# Side-chain substitutions in a minibinder against phage T3 gene 4.5 protein

The target was the gene 4.5 protein of Enterobacteria phage T3: MSKSIKHANTIRLPDTADQFARRVHINVRGEKVTMVYRWKDHKSPKAHTQRMTLDDKQVGRLMGALTMAADNVVGDNRERLVEFGAGMQEIIEK

The starting design was a 64-residue minibinder: NALQSAKLSVALARFSTYSQIAGNEKRAKTAGGKERKEALAAIKELDDIGEELLKIKKELNKMN

The site was a largely helical surface of the target, where a mostly nonpolar patch (T67, M68, A70, L81, F84) lay among the charged residues D71, D76, R78 and E93. Binder helix 1 ran along this surface, while helix 2 reached target D71, R78 and the loop carrying D76. All structures, and all effects on binding, were computational judgments drawn from a modelled interface, not measurements.

## Trial 1: R14T, F15Y and Q20T

The helix 1 substitutions R14T, F15Y and Q20T together ranked lower than the starting design and were discarded. Binder R14 had formed a salt bridge with target D71 and a hydrogen bond to the G75 backbone, F15 had filled the nonpolar patch, and Q20 had grazed target Q89. The variant could not be placed reliably. Losing a charge or burying a hydroxyl might have been costly, but the effects were not separable.

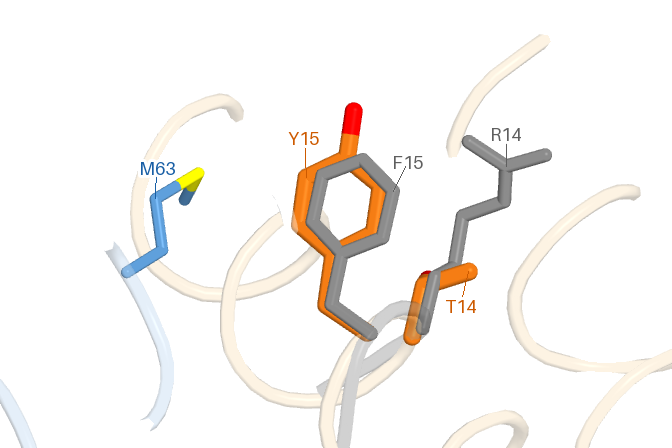
F15Y and R14T near target M63, with the old binder laid onto the new pose, old side chains in gray, new ones in orange and the target residue in blue. Only one of the repeated predictions is pictured each time, with dashes for its possible hydrogen bonds; the discussion ignores those that don't recur across predictions.

## Trial 2: L8E

L8E underperformed the starting design in silico and was dropped. The leucine, in helix 1, had rested against target T67 and M68, whereas with glutamate the binder's position became uncertain. A carboxylate is costly to remove from water and probably suited these uncharged neighbours poorly.

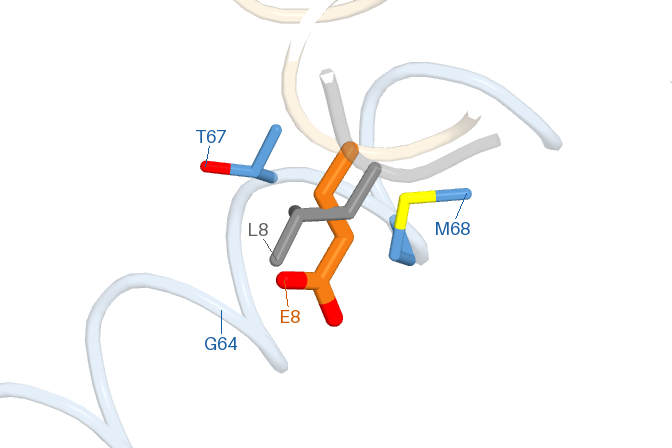
L8E beside target G64, T67 and M68.

## Trial 3: L8F, L12N and R14S

With L8F, L12N and R14S, predicted affinity decreased, and the starting design remained the running best. Binder L8 and L12 had both covered target T67, and R14 had paired with target D71. No dependable arrangement emerged for the variant, so its contacts were unknown and no single substitution could be blamed.

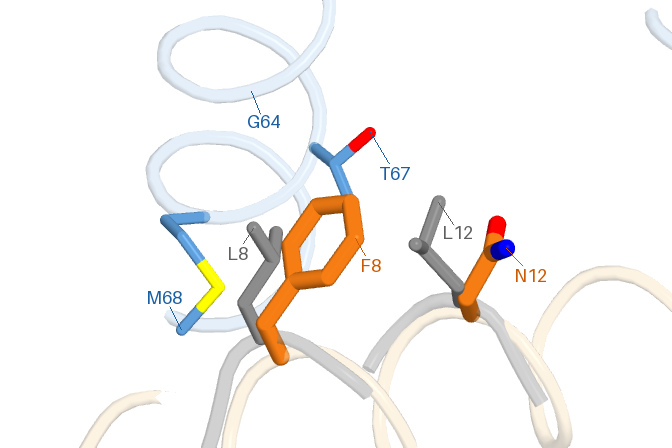
L8F and L12N with target G64, T67 and M68.

## Trial 4: L12A

L12A ranked about level with the starting design and was not adopted. In helix 1, leucine had lain against target T67, which alanine scarcely reached. Binder F15 lost contact with target D71, V74 and L81, while gains included binder L8 meeting target G64 and a backbone hydrogen bond between binder S19 and target Q89. These shifts may have offset one another, and leucine's bulk appeared dispensable.

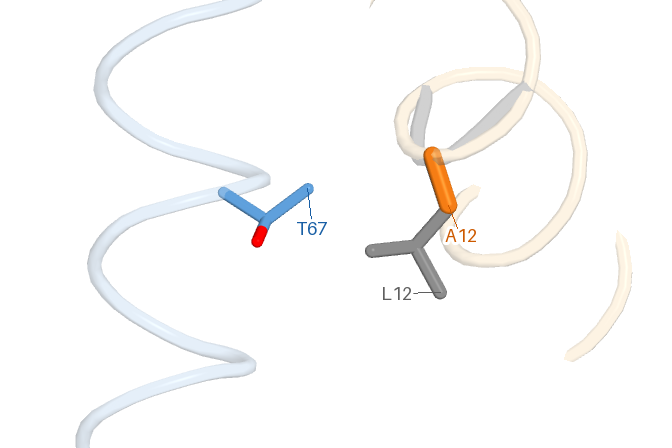
L12A next to target T67.

## Trial 5: R27K, L54N and K57R

The combination of R27K, L54N and K57R outperformed the starting design in silico and became the running best. Position 27, in helix 1, had no lasting target contact with either residue. In helix 2, N54 lay against target D76 as leucine had, offering that acid a more polar neighbour. R57 preserved the lysine's salt bridge to target D71 and hydrogen bond to its backbone, and now leaned on G75. Either helix 2 change could have contributed, although this trial isolated neither.

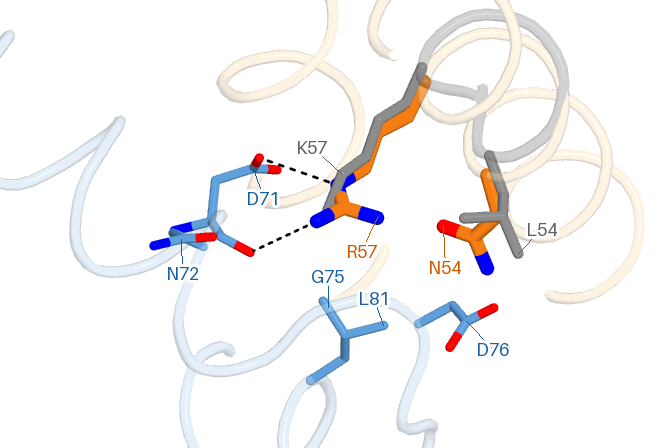
K57R and L54N among target D71, N72, G75, D76 and L81.

## Trial 6: K7Y, K26H and R57N

K7Y, K26H and R57N together ranked far lower than the running best and were rejected. Binder K7 had only brushed target M68, but K26 and R57 had formed salt bridges with target E93 and D71, respectively. The variant had no trustworthy placement. Histidine is mostly neutral and asparagine is short and uncharged, so losing both bridges was a plausible, unproven cause.

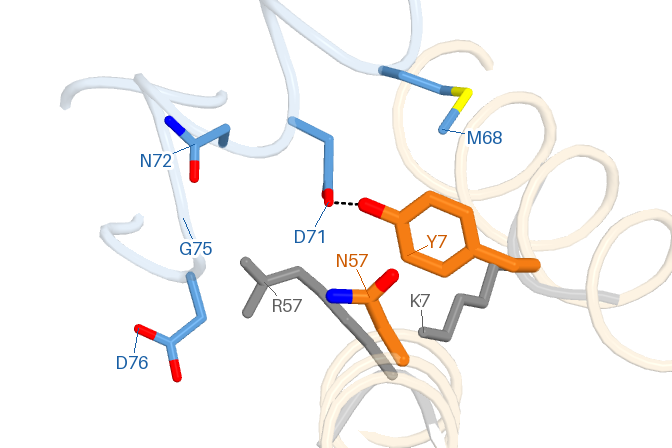
R57N and K7Y with target M68, D71, N72, G75 and D76.

## Trial 7: K58R

K58R increased predicted affinity and was carried forward. Both lysine and arginine formed a salt bridge from helix 2 to D76 in the target loop, so the contacts did not explain the gain. Arginine's flat guanidinium group may have met the carboxylate with better geometry.

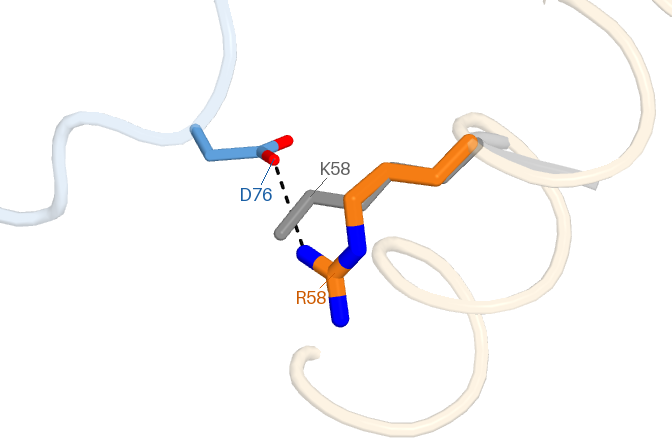
K58R opposite target D76.

## Trial 8: L8F

Made alone, L8F was superior by the score and joined the running best. Phenylalanine kept the leucine's contacts with target T67 and M68 and extended to G64, although a backbone hydrogen bond between binder S19 and target Q89 disappeared. Glycine leaves an open spot on a helix, which the broad ring plausibly covered. The result suggested that the decline in trial 3 had depended on the accompanying substitutions.

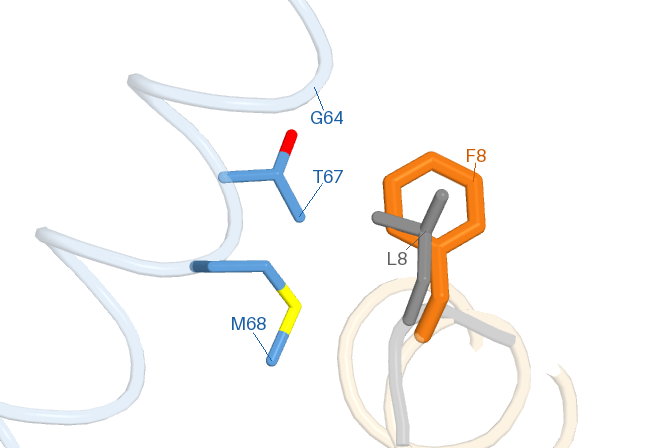
L8F against target G64, T67 and M68.

## Trial 9: Q20N

Q20N was expected to hurt binding and was set aside. Both amides made only glancing contact from helix 1 with target Q89. Binder S19 even regained its backbone hydrogen bond with Q89, and K26 added packing against target E93, so the contacts did not account for the decline. Asparagine's weaker preference for helices was one possible reason.

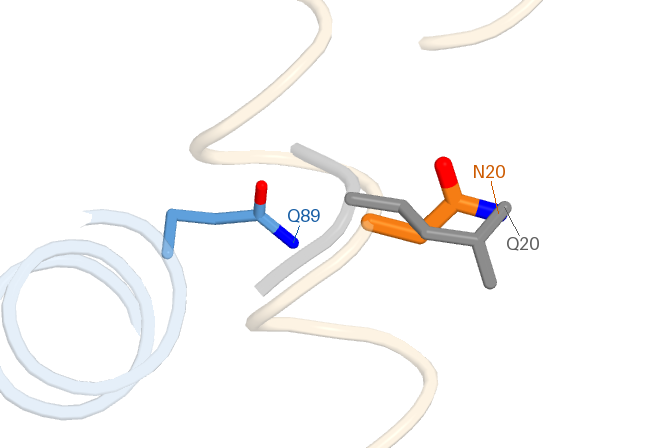
Q20N near target Q89.

## Trial 10: R57Y

R57Y left predicted affinity essentially unchanged, and arginine was retained. Tyrosine gave up the salt bridge and backbone hydrogen bond to target D71 but lay across D71, G75 and D76. Elsewhere, binder Y18 gained target V82, while F8 lost target G64 and L12 lost target T67. Broad contact with the loop apparently could stand in for the charge pair.

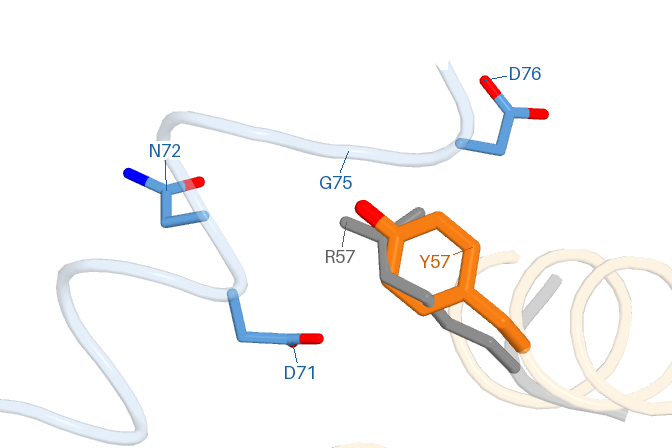
R57Y with target D71, N72, G75 and D76.

## Trial 11: R36K

By the score, R36K was comparable to the running best, and it was not kept. Neither residue at this helix 2 position engaged the target consistently. An exchange that preserved charge outside the interface presumably gave the target little to respond to.

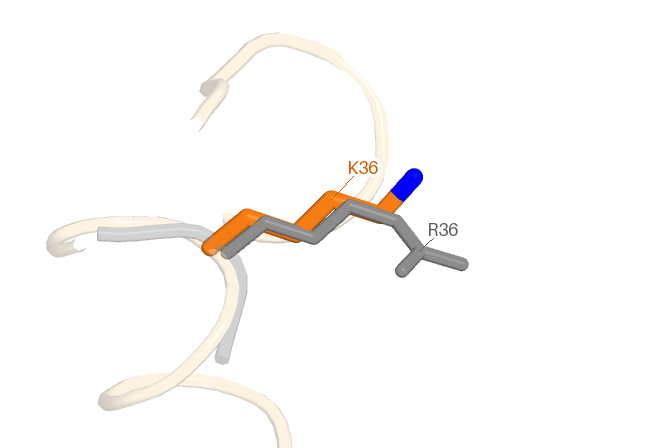
R36K, with no target residue near enough to be drawn.

## Trial 12: R58K

The reversion R58K ranked lower, so arginine stayed. Lysine still formed the salt bridge with target D76, but neighbouring binder R57 lost its hydrogen bond to the backbone of target D71. This agreed with trial 7 and suggested that R58 might also help to position its neighbour.

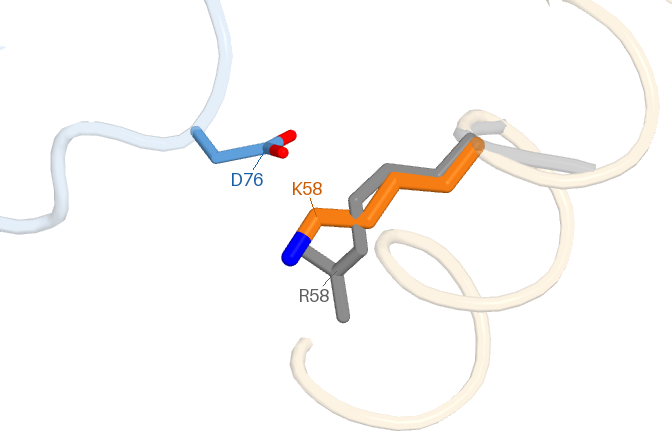
R58K opposite target D76.

## Trial 13: R57K

R57K underperformed in silico, leaving the running best intact. Lysine maintained the salt bridge with target D71 and the packing against D71 and G75, but lacked the hydrogen bond to the D71 backbone. Since tyrosine had been tolerated without that bond, its loss was an incomplete explanation. A large, planar end group, common to arginine and tyrosine, seemed to matter more than charge alone. The result also supported a contribution from K57R in trial 5.

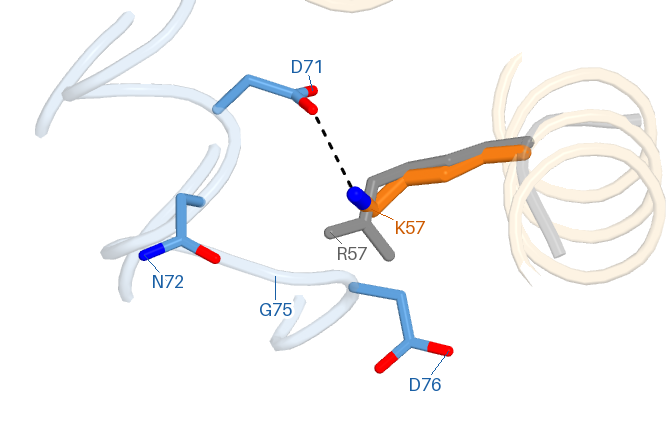
R57K beside target D71, N72, G75 and D76.

## Trial 14: S19K

Predicted affinity decreased with S19K, which was discarded. Serine, in helix 1, had sat against target G85 and hydrogen-bonded to Q89. Lysine instead stretched across target M88, Q89 and I92, and binder F15 also reached M88. The wider contact apparently did not repay the lost hydrogen bond or the cost of placing a charge beside nonpolar side chains.

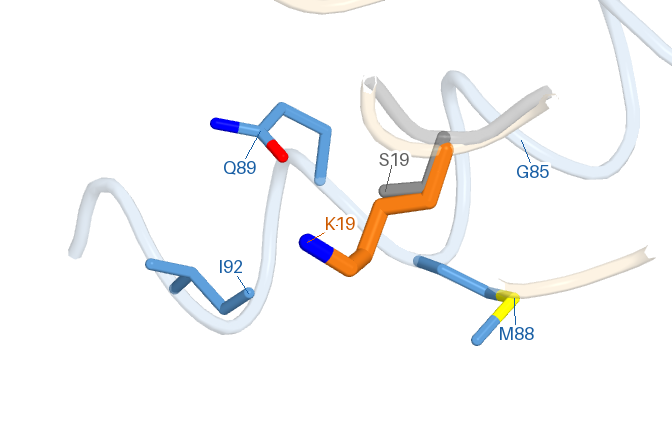
S19K among target G85, M88, Q89 and I92.

## Trial 15: Y18F

Y18F was inferior by the score, and tyrosine was kept. The helix 1 ring still touched target L81 and added V82, so no lost contact explained the outcome. The hydroxyl may have suited a partly exposed position at the border of the nonpolar patch.

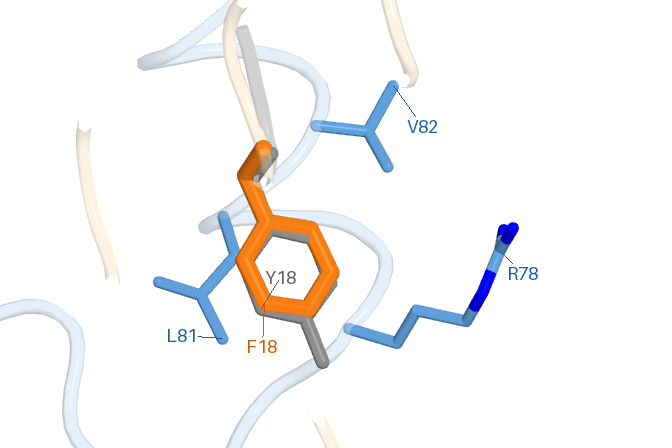
Y18F with target R78, L81 and V82.

## Trial 16: L12Y

L12Y ranked far below the running best and was rejected. Despite its size, tyrosine only skimmed target T67, where leucine had made steady contact. Binder F8 also lost target G64, and R57 lost its hydrogen bond to the target D71 backbone. Given that alanine had been tolerated here, the ring was probably too bulky and disturbed the seating of both helices.

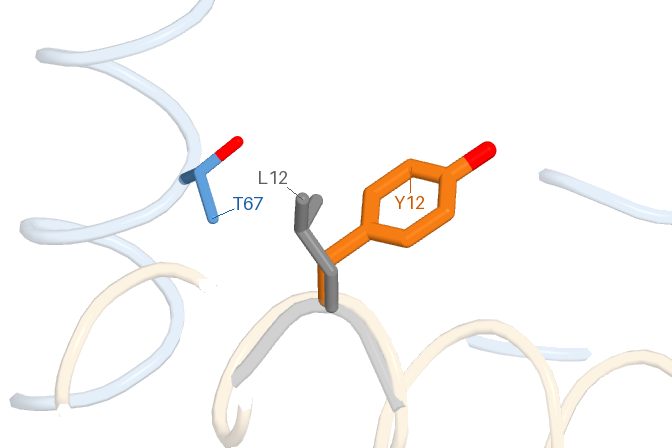
L12Y next to target T67.

## Trial 17: F15W, Y18F and S19Q

Together, F15W, Y18F and S19Q were expected to hurt binding severely, and none was carried forward. W15 kept the phenylalanine's contacts and added target M88, while F18 stayed on target L81. Q19 spread over target G85, M88, Q89 and I92 without the serine's hydrogen bond. Binder L12 and R57 lost their packing against target T67 and G75, respectively. Added bulk may have shifted the binder, but Y18F had been unfavorable alone, and each substitution's share remained unresolved.

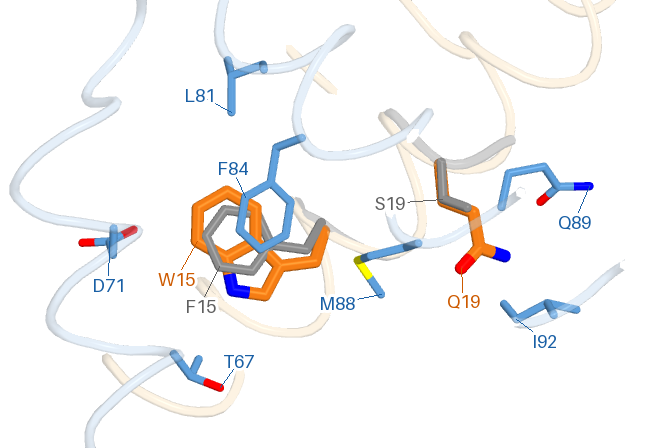
F15W and S19Q with target T67, D71, L81, F84, M88, Q89 and I92.

## Trial 18: F15Q

F15Q lowered predicted affinity and was not adopted. Phenylalanine had contacted target T67, A70, D71, L81 and F84, whereas glutamine rested only against F84 and hydrogen-bonded to the T67 backbone. Binder K26 lost its salt bridge with target E93, and R57 lost its hold on target G75 and the D71 backbone. The new polar bond seemed a poor exchange for a ring that filled the central patch.

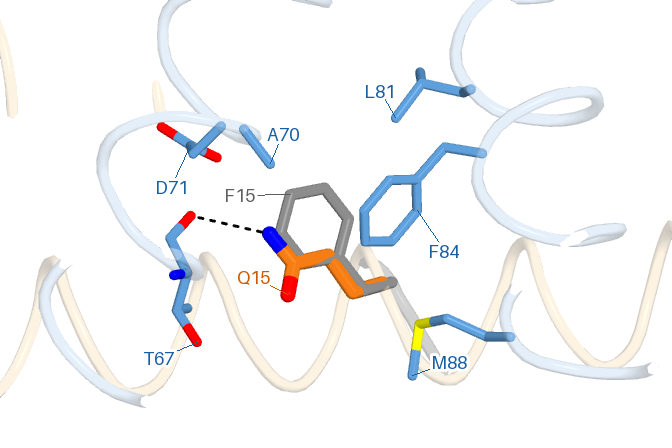
F15Q among target T67, A70, D71, L81, F84 and M88.

## The resulting design and the preferences of the site

The best design overall was the one from trial 8: NALQSAKFSVALARFSTYSQIAGNEKKAKTAGGKERKEALAAIKELDDIGEELNKIRRELNKMN

It carried L8F, R27K, L54N, K57R and K58R and ranked far higher than the starting design, although its interface was predicted with only moderate confidence. R27K and L54N were never tested alone.

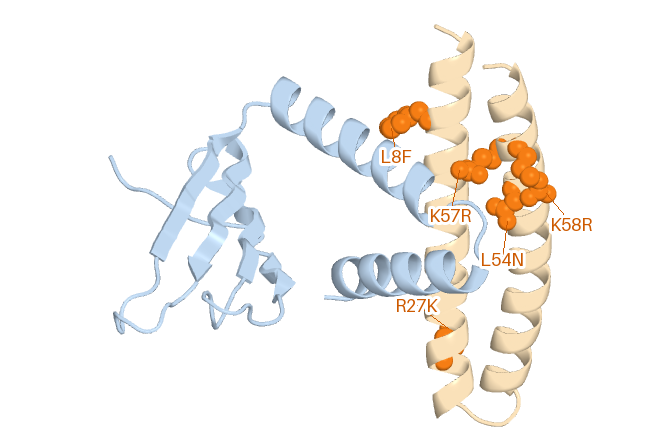
The whole final complex, with the target in pale blue, the binder in pale orange and the side chains that differ from the start as orange spheres.

On binder helix 1, the predictions favored phenylalanine at position 8, over target G64, T67 and M68, and at position 15, in the patch around target A70, L81 and F84. Nearby, they favored leucine or alanine at 12, tyrosine at 18, a small hydrogen-bonding serine at 19 and glutamine over asparagine at 20. On helix 2, they favored arginine at 58, facing target D76, and a large planar side chain, arginine or tyrosine, at 57 against target D71 and G75. Further modelled salt bridges joined binder R14 to target D71, binder K26 to target E93, and binder E25 and D47 to target R78, though their individual worth was not established.

The predictions disfavored an acid at binder position 8, a bulky ring at 12, a polar amide at 15, a long side chain at 19, and lysine in place of arginine at 57 or 58.